Substitutions in a nanobody directed at a bacterial metallo-beta-lactamase domain protein

The site on this target, a bacterial metallo-beta-lactamase domain-containing protein, posed a problem of mixed chemistry. Nonpolar side chains lay among charged and polar ones across helix, strands and loops, so a binder had to cover the former without stripping water from the latter and leaving them unpaired.

Target sequence: MLFKDIEIIPVPYKHGNITIQGYRINDFAYITDCNFIPETSYPLLENLEVLFLNAVKLGKHPTHFNLEEAINEAKKIKAKKTYLTHISHDIEHEKVSKELPENIYLAYDSLKISLKD

Starting nanobody (VHH, 118 residues): QVQLQESGGGLVQAGGSLRLSCAASGTISSIELVGWYRQAPGKERELVAGIYKSGDLYYADSVKSRFTISRDNAKNTVYLQMNSLKPEDTAVYYCAAIRRGPRWKPYWGQGTQVTVSS

Computed backbone of the complex, before any changes:
């Protein structure tokens, strides 16, 4: 694997009242610990093959998107596939998975995603 | 291919000013964002200021009102005017250009050191 084939850029967003960074690596992005994405960060999230996006629970959370907010963000970003992460154990995964929009999934521990170069 | 060259870094006392320049060469018509990231020792790289293709500007909260980003399209150069510098602004400053579209790609300069003494 050639090092120059991996392109990484930090993507700013909010964790509560502070700005922290997620990362885009080639055609995938990892957005965790986030409750708000500023409008100026969306251009950094265009044309994604895969988005990992936090969705911690069903109710409001001060520093992380809840499930409804994460689904709305996924629809706005329009990655080819979105995996919702940081799911709390109080979410009934099987029930929620059946109700998710097309191309939005709950992440699980053994999930493996191949990246083609 | 876009190539970026930073200049203008250096040592300055707190309260002072510096102007960073980033000269771009190559094809830049598909660039969505041109801007400045910084990385202090032991910290992650962060976006400091940017100019989007739309003309919209971004500034990190920590630099609002003190830093001004601008560009000179005739020279293909982006500037970062840094006023009222603080020791916490000490970092390597990187120019970045982000290509939009099917071939999304970031381009990075080599970086220029800014050191702000107390």
């Amino acid at each position: 694997m050639l090092f120059k084939d991996i392109e990484i850029i930090p993507v700013p967003y909010k964790h509560g009242n502070i700005t922290i960074q997620g990362y885009r690596i080639n055609d995938f992005a990892y957005i965790t610990d986030c409750n708000f994405i500023p409008e100026t960060s969306y251009p950094l999230l265009e044309n994604l093959e895969v988005l990992f996006l936090n969705a911690v629970k069903l109710g409001k959370h001060p520093t992380h998107f809840n499930l409804e907010e994460a689904i709305n963000e996924a629809k706005k970003i329009k990655a080819k596939k979105t995996y919702l992460t940081h799911i709390s154990h109080d979410i009934e995964h099987e029930k929620v998975s059946k109700e998710l929009p097309e191309n939005i999934y709950l992440a699980y521990d053994s999930l493996k995603i191949s990246l083609k170069d | 291919q876009v190539q970026l060259q930073e200049s203008g870094g250096g040592l300055v006392q707190a309260g002072g000013s510096l102007r960073l320049s980033c000269a771009a060469s190559g094809t830049i018509s598909s660039i969505e964002l041109v801007g400045w990231y910084r990385q202090a020792p032991g910290k992650e790289r962060e976006l400091v200021a940017g100019i989007y293709k739309s003309g919209d500007l971004y500034y990190a909260d920590s630099v609002k009102s003190r830093f001004t980003i601008s560009r000179d399209n005739a020279k293909n150069t982006v500037y970062l005017q840094m006023n009222s510098l603080k020791p916490e602004d000490t970092a390597v400053y990187y120019c970045a250009a982000i290509r939009r579209g099917p071939r999304w790609k970031p381009y990075w300069g080599q970086g220029t050191q800014v050191t702000v003494s107390s």

All structures and binding outcomes were computed predictions, and none was measured. Residues were numbered sequentially along each chain, without an antibody numbering scheme. Each design was built on and compared with the best one so far, called the template.

1. W104D was judged a probable loss in predicted affinity. It replaced a large aromatic side chain in the binder's CDR3 with a small acidic one. Neither this design nor the starting nanobody could be placed reliably on the target, so no contact explained the loss.

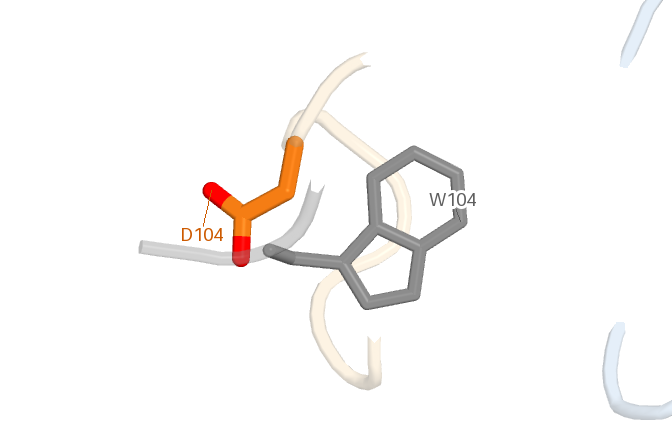
W104D, with the old binder laid onto the new pose, the old side chain gray and the new one orange; target residues, blue in the close-ups, were too distant to draw here. Here and below, any dashes link polar atoms that lie close in one sampled model; only those that persist from model to model count as bonds in the text.

2. After K105A, the binder was predicted to hold the target more loosely than the template did. CDR3 lost a positive charge and most of a flexible side chain, but the binding geometry was uncertain both before and after.

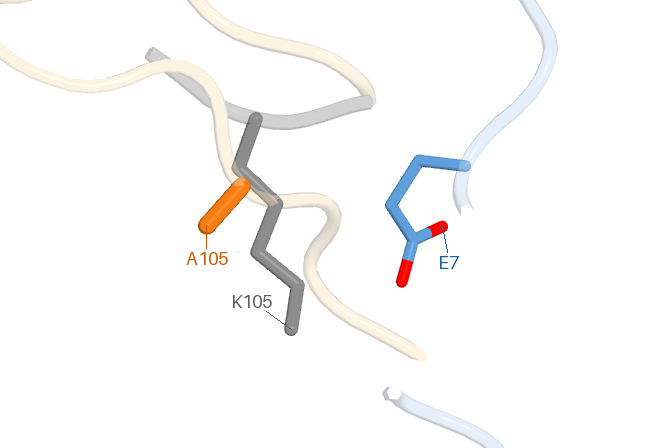
K105A, shown with target Glu7.

3. The substitution P102N was made, and the computed outcome was a decline in binding. Asparagine frees the backbone from the constraint of a proline ring, although without a dependable pose its effect on CDR3 remained unknown.

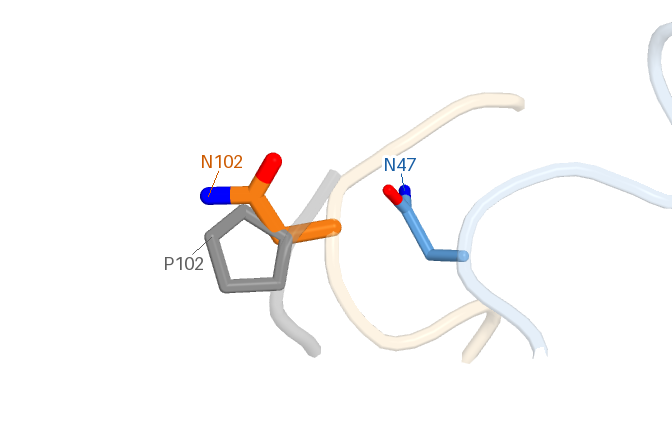
P102N, shown with target Asn47.

4. Y58K appeared to diminish predicted affinity. An aromatic ring in CDR2 gave way to a flexible cation, and neither model was certain enough to identify partners for this position.

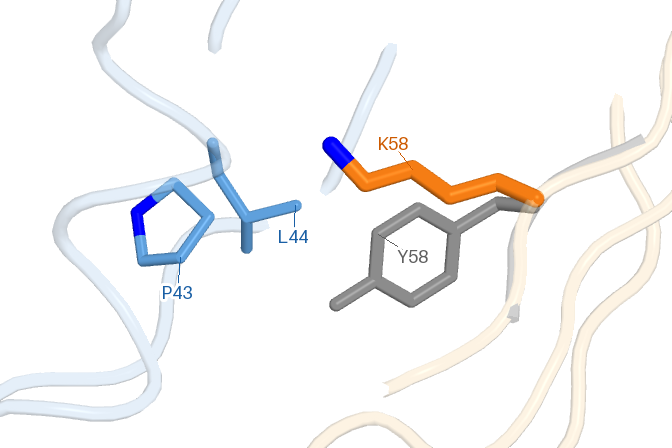
Y58K with target Pro43 and Leu44, the old binder laid onto the new pose.

5. In the case of W104S, modelled binding became worse. Serine, unlike the aspartate of design 1, added no charge, which suggested that removal of the indole ring was the shared cost. There were no trustworthy contacts against which to check this.

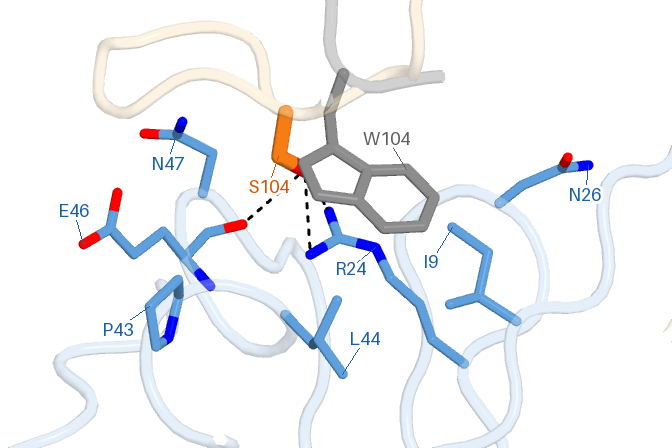
W104S, shown with target residues including Ile9, Arg24, Leu44 and Glu46.

6. With P106K in place, the binder was expected to bind more loosely. A compact, rigid CDR3 residue became long and charged, while the placement on the target stayed unresolved.

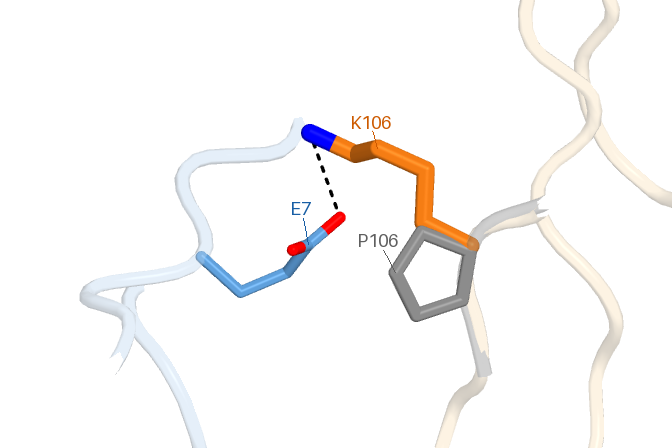
P106K with target Glu7, the old binder laid onto the new pose.

7. E32K+P106T was assessed as a likely loss in computed affinity. The pair reversed a charge in CDR1 and removed a proline from CDR3. Their effects could not be separated, no reliable pose emerged, and the starting nanobody remained the template.

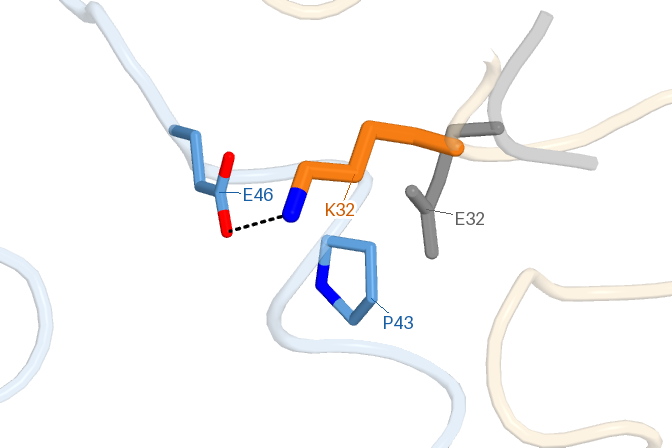
E32K, shown with target Pro43 and Glu46.

8. After E32S+Y52E, the binder was predicted to hold the target far more tightly than the template did. A well-defined pose appeared, in which Ser32 of CDR1 and Glu52 of CDR2 each only grazed target Pro43. Such light contacts hardly explained the gain. Removing the original glutamate or tyrosine may have cleared an obstacle to docking, but neither substitution was tested alone. Both were carried forward.

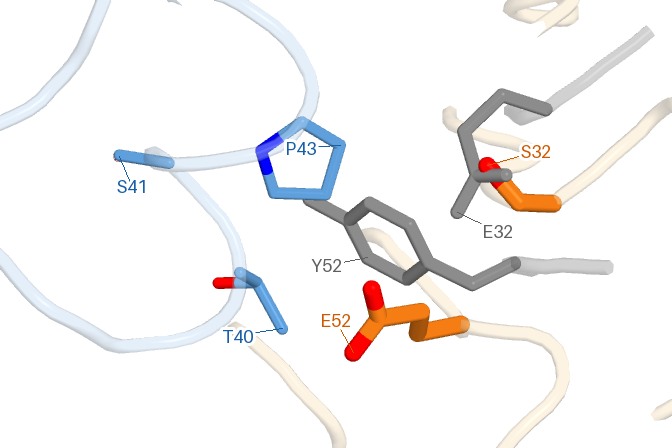
E32S+Y52E, shown with target Thr40, Ser41 and Pro43.

9. The binder received L57S, and the predicted result was a decline in binding. Leucine and serine at this CDR2 position both made only marginal contact with target Thr40, so the contacts did not account for the difference. Leu57 was retained.

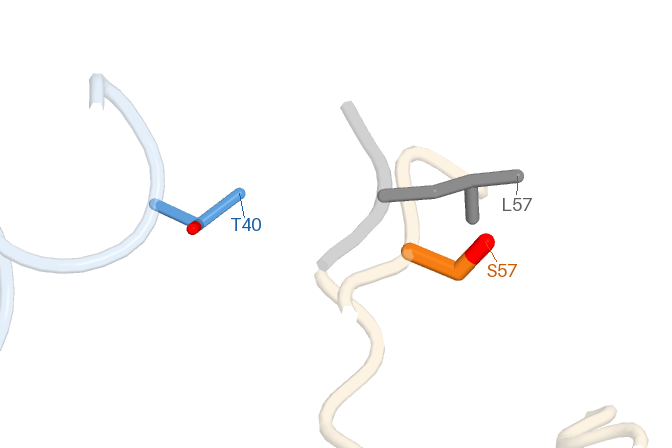
L57S, shown with target Thr40.

10. D56W+I98L appeared to diminish modelled affinity greatly. In the template, Asp56 of CDR2 brushed target Glu39 and Thr40, and Ile98 of CDR3 rested against target Leu44. The new design could no longer be placed with confidence. Either a bulky ring at the edge of the interface or altered branching against target Leu44 could have been responsible, and neither substitution was kept.

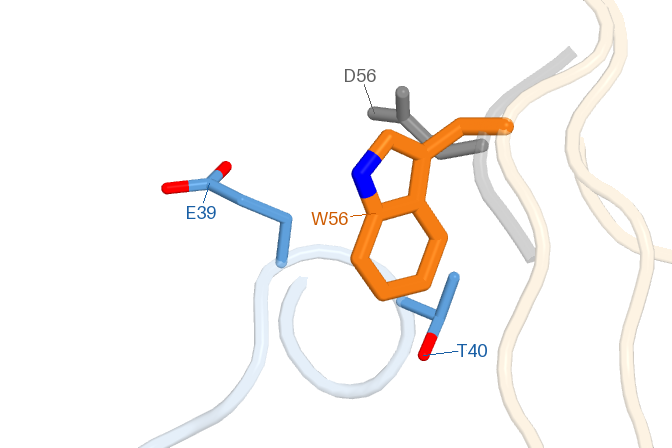
D56W with target Glu39 and Thr40, the variant laid onto the earlier design's pose.

11. For D56E, predicted binding improved. Binder Asp56 had scarcely reached target Glu39 and Thr40, whereas glutamate, with the same charge and an extra methylene, lay against Thr40. Binder Ser32 also settled onto target Pro43, while binder Arg100 lost its packing and salt bridge with target Glu46. The gain may therefore have reflected a small adjustment across the interface as much as the longer reach. This design became the template.

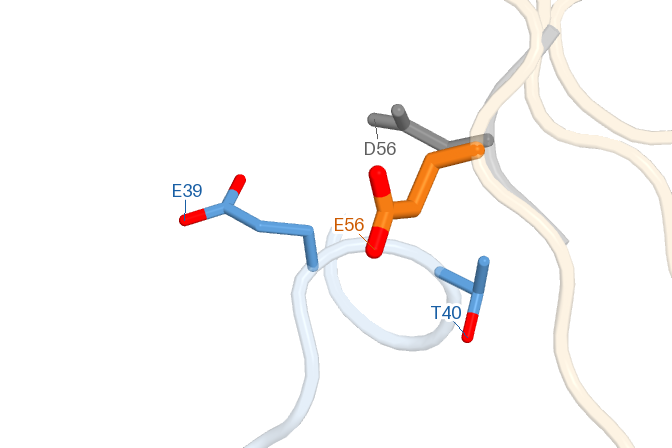
D56E, shown with target Glu39 and Thr40.

12. Once L33E was introduced, the binder was expected to bind far more loosely. Leu33 of CDR1 had covered target Pro43 and Leu44. The glutamate instead lay against target Glu39 and hydrogen-bonded to its backbone, with the nanobody in a different pose. Burying a carboxylate on a nonpolar patch is costly, which plausibly made the earlier arrangement unfavorable. Leu33 was retained.

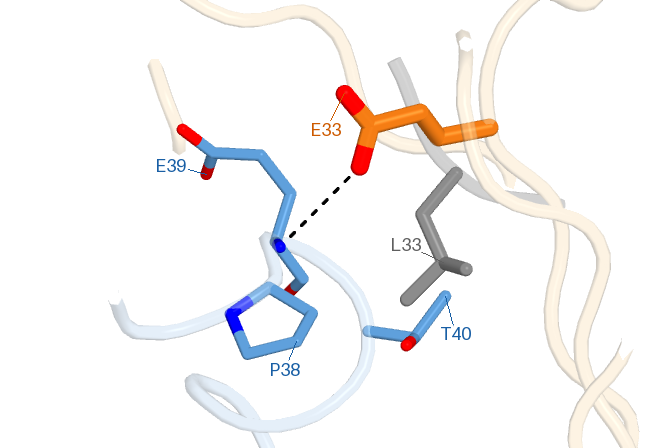
L33E with target Pro38, Glu39 and Thr40, the old binder laid onto the new pose.

13. E56I+G101S was judged a probable large loss in predicted affinity. Binder Ile56 only skimmed target Thr40, where glutamate had packed, and Ser101 of CDR3 made no persistent contact, where glycine had formed a backbone hydrogen bond to target Glu46. Also lost were the packing of binder Ser32 on target Pro43 and the hydrogen bonds from binder Asp61 to the target Thr19 backbone and from the binder Pro102 backbone to target Asn47. Binder Arg100 regained its packing and salt bridge with target Glu46, evidently without compensating. Glycine may have permitted a loop shape that serine disfavored, but the substitutions were not isolated, and both were discarded.

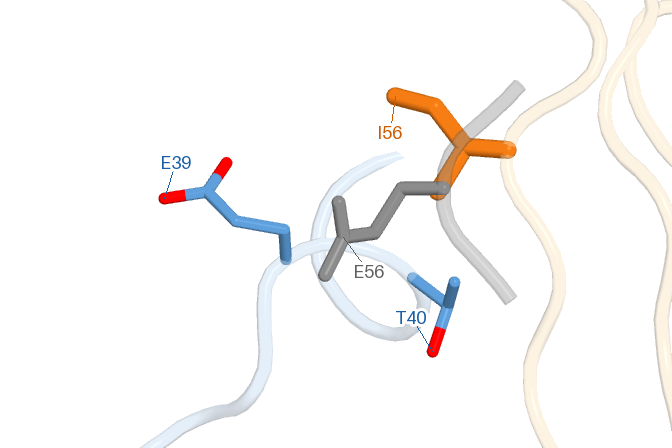
E56I, shown with target Glu39 and Thr40.

14. After Y58L, the modelled hold on the target was looser than the template's. Binder Tyr58 had spanned target Pro12 and Thr40, whereas leucine met target Pro38 in a shifted pose. Binder Val34 gained contact with target Thr40, and binder Glu52 with target Pro38 and the Glu39 backbone. However, binder Ser32 left target Pro43, and binder Leu33 left both Pro43 and Leu44. The broad aromatic side chain had probably helped keep the nanobody in register, and it was retained.

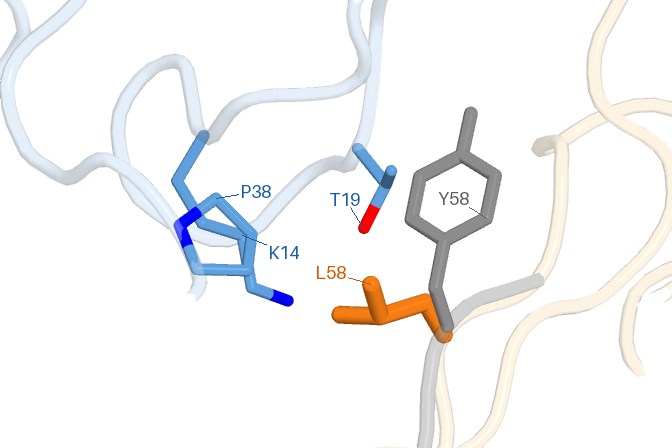
Y58L with target Lys14, Thr19 and Pro38, the old binder laid onto the new pose.

15. The substitutions L33F+P106T were made, and the computed outcome was a steep decline in binding. Binder Leu33 had sat on target Pro43 and Leu44, and binder Pro106 on target Glu7 and Ile9. In the different pose that resulted, Phe33 had no stable partner, while Thr106 lay against target Pro43 and Glu46 and hydrogen-bonded to the latter. Phenylalanine may have been too large, or CDR3 may have needed the rigid proline. The template was unchanged.

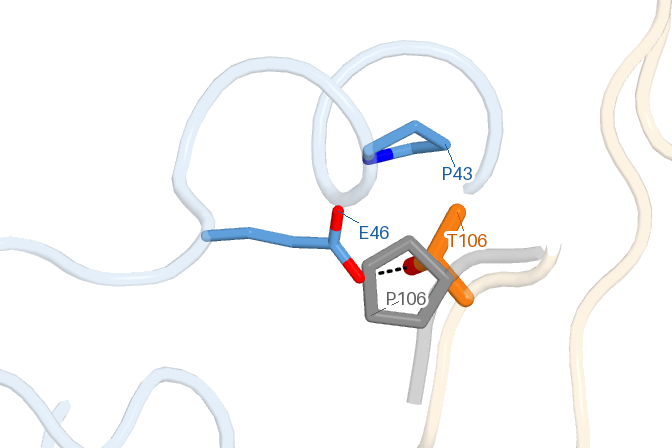
P106T with target Pro43 and Glu46, the old binder laid onto the new pose.

16. E52D appeared to enhance predicted affinity. In the current template, binder Glu52 lay against target Thr40 and Pro43. Aspartate kept only the Thr40 contact, and binder Glu56 eased away from that same residue. The contacts thus did not explain the gain, although a shorter, less flexible acid may have been easier to accommodate beside the target helix. This design became the template.

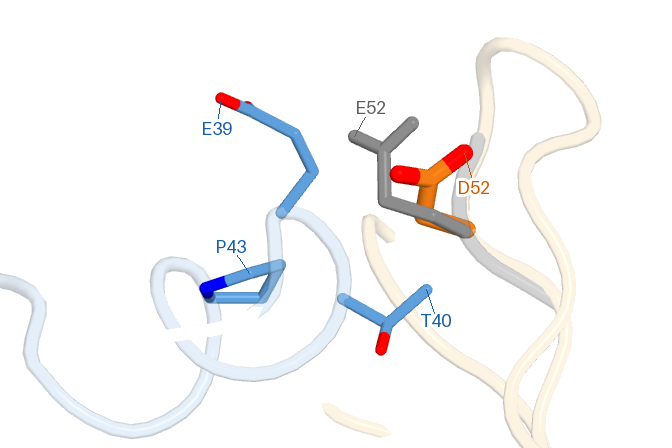
E52D, shown with target Glu39, Thr40 and Pro43.

17. As for E56L+P102A, modelled binding became much worse. Binder Leu56 packed against target Glu39 and Thr40, where glutamate had only grazed Thr40, but binder Ala102 lacked the backbone hydrogen bond that proline had made to target Asn47. The backbone of binder Gly101 switched from target Glu46 to Asn47, and binder Ser32 lost its packing on target Pro43. A rearranged CDR3 turn was a plausible cause, though a cost from leucine could not be excluded. Neither substitution was kept.

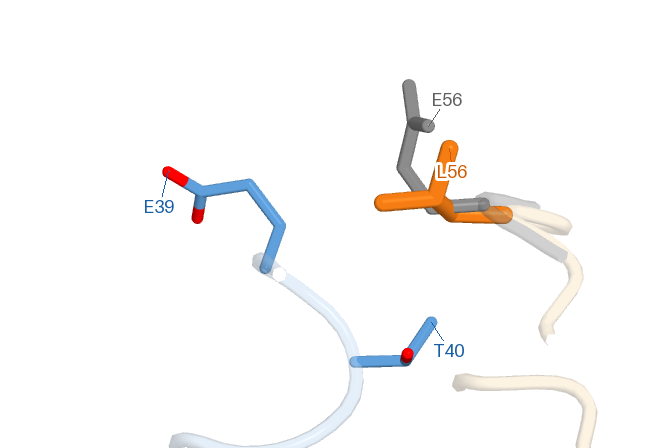
E56L, shown with target Glu39 and Thr40.

18. With Y58K introduced into the current template, the binder was predicted to bind far more loosely. The contacts of binder Tyr58 with target Pro12 and Thr40 disappeared, lysine found no lasting partner, and the pose changed. Together with designs 4 and 14, this suggested that neither a flexible cation nor a smaller aliphatic group could stand in for tyrosine, which was retained.

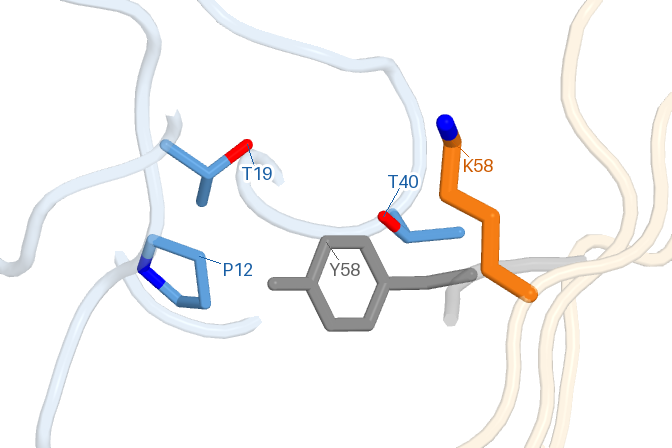
Y58K, shown with target Pro12, Thr19 and Thr40.

19. W104Y was assessed as a likely large loss in computed affinity. Binder Trp104 had nestled among target Ile9, Arg24, Leu44, Glu46 and Asn47 and hydrogen-bonded to the backbone of target Pro43. Tyrosine preserved most of the packing but lost that bond and the Asn47 contact. Hydrogen bonds from binder Pro102 to target Asn47 and from binder Trp108 to target Glu7 also disappeared, while binder Gly101 switched from target Glu46 to Asn47 and binder Leu33 gained contact with target Thr40. Aromatic character alone seemed insufficient, probably because both the breadth of the indole and the position of its NH mattered. Trp104 was retained.

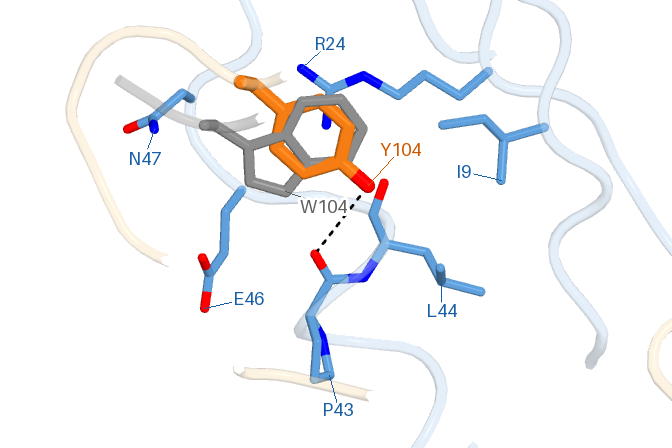
W104Y, shown with target Ile9, Arg24, Pro43, Leu44, Glu46 and Asn47.

The best design overall was design 16, which differed from the start by E32S+Y52D+D56E. It had a confidently modelled interface and was predicted to bind far better than the starting nanobody.

Final sequence: QVQLQESGGGLVQAGGSLRLSCAASGTISSISLVGWYRQAPGKERELVAGIDKSGELYYADSVKSRFTISRDNAKNTVYLQMNSLKPEDTAVYYCAAIRRGPRWKPYWGQGTQVTVSS

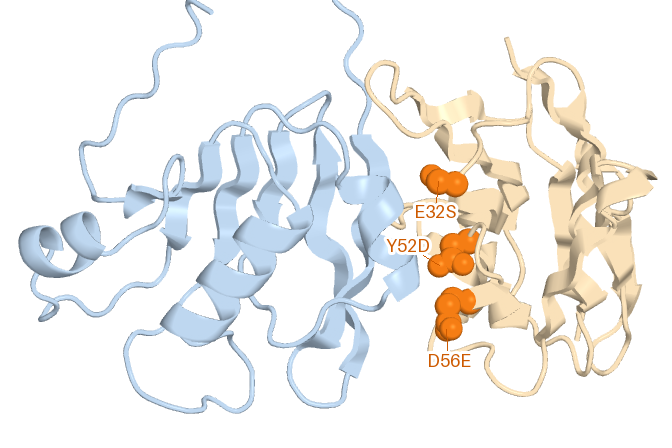
The whole final complex, with the target pale blue, the binder pale orange and the side chains that differ from the start as orange spheres.

The predictions favored a binder that covered the target's nonpolar residues with closely fitting side chains. These were tryptophan at 104 among target Ile9, Arg24 and Leu44, leucine at 33 on target Pro43 and Leu44, and tyrosine at 58 across target Pro12 and Thr40. Binder Ile98 and Pro106 extended the packing, and the backbone of binder Gly101 and Pro102 bonded to target Glu46 and Asn47, although in this pose these positions were changed only in pairs of substitutions. Framework residues Tyr37, Glu44, Arg45, Leu47, Asp61 and Trp108 supplied further hydrogen bonds and were never varied.

Around this core, the predictions favored a small serine at binder position 32 in combination with an acid at 52, preferably aspartate, along with glutamate at 56 and leucine at 57. They disfavored a negative charge at 33, every replacement tried at 58 and 104, and every design that removed Gly101, Pro102 or Pro106. New hydrogen bonds, extra packing and a restored salt bridge did not rescue designs in which the nonpolar fit or the CDR3 backbone contacts had been disturbed.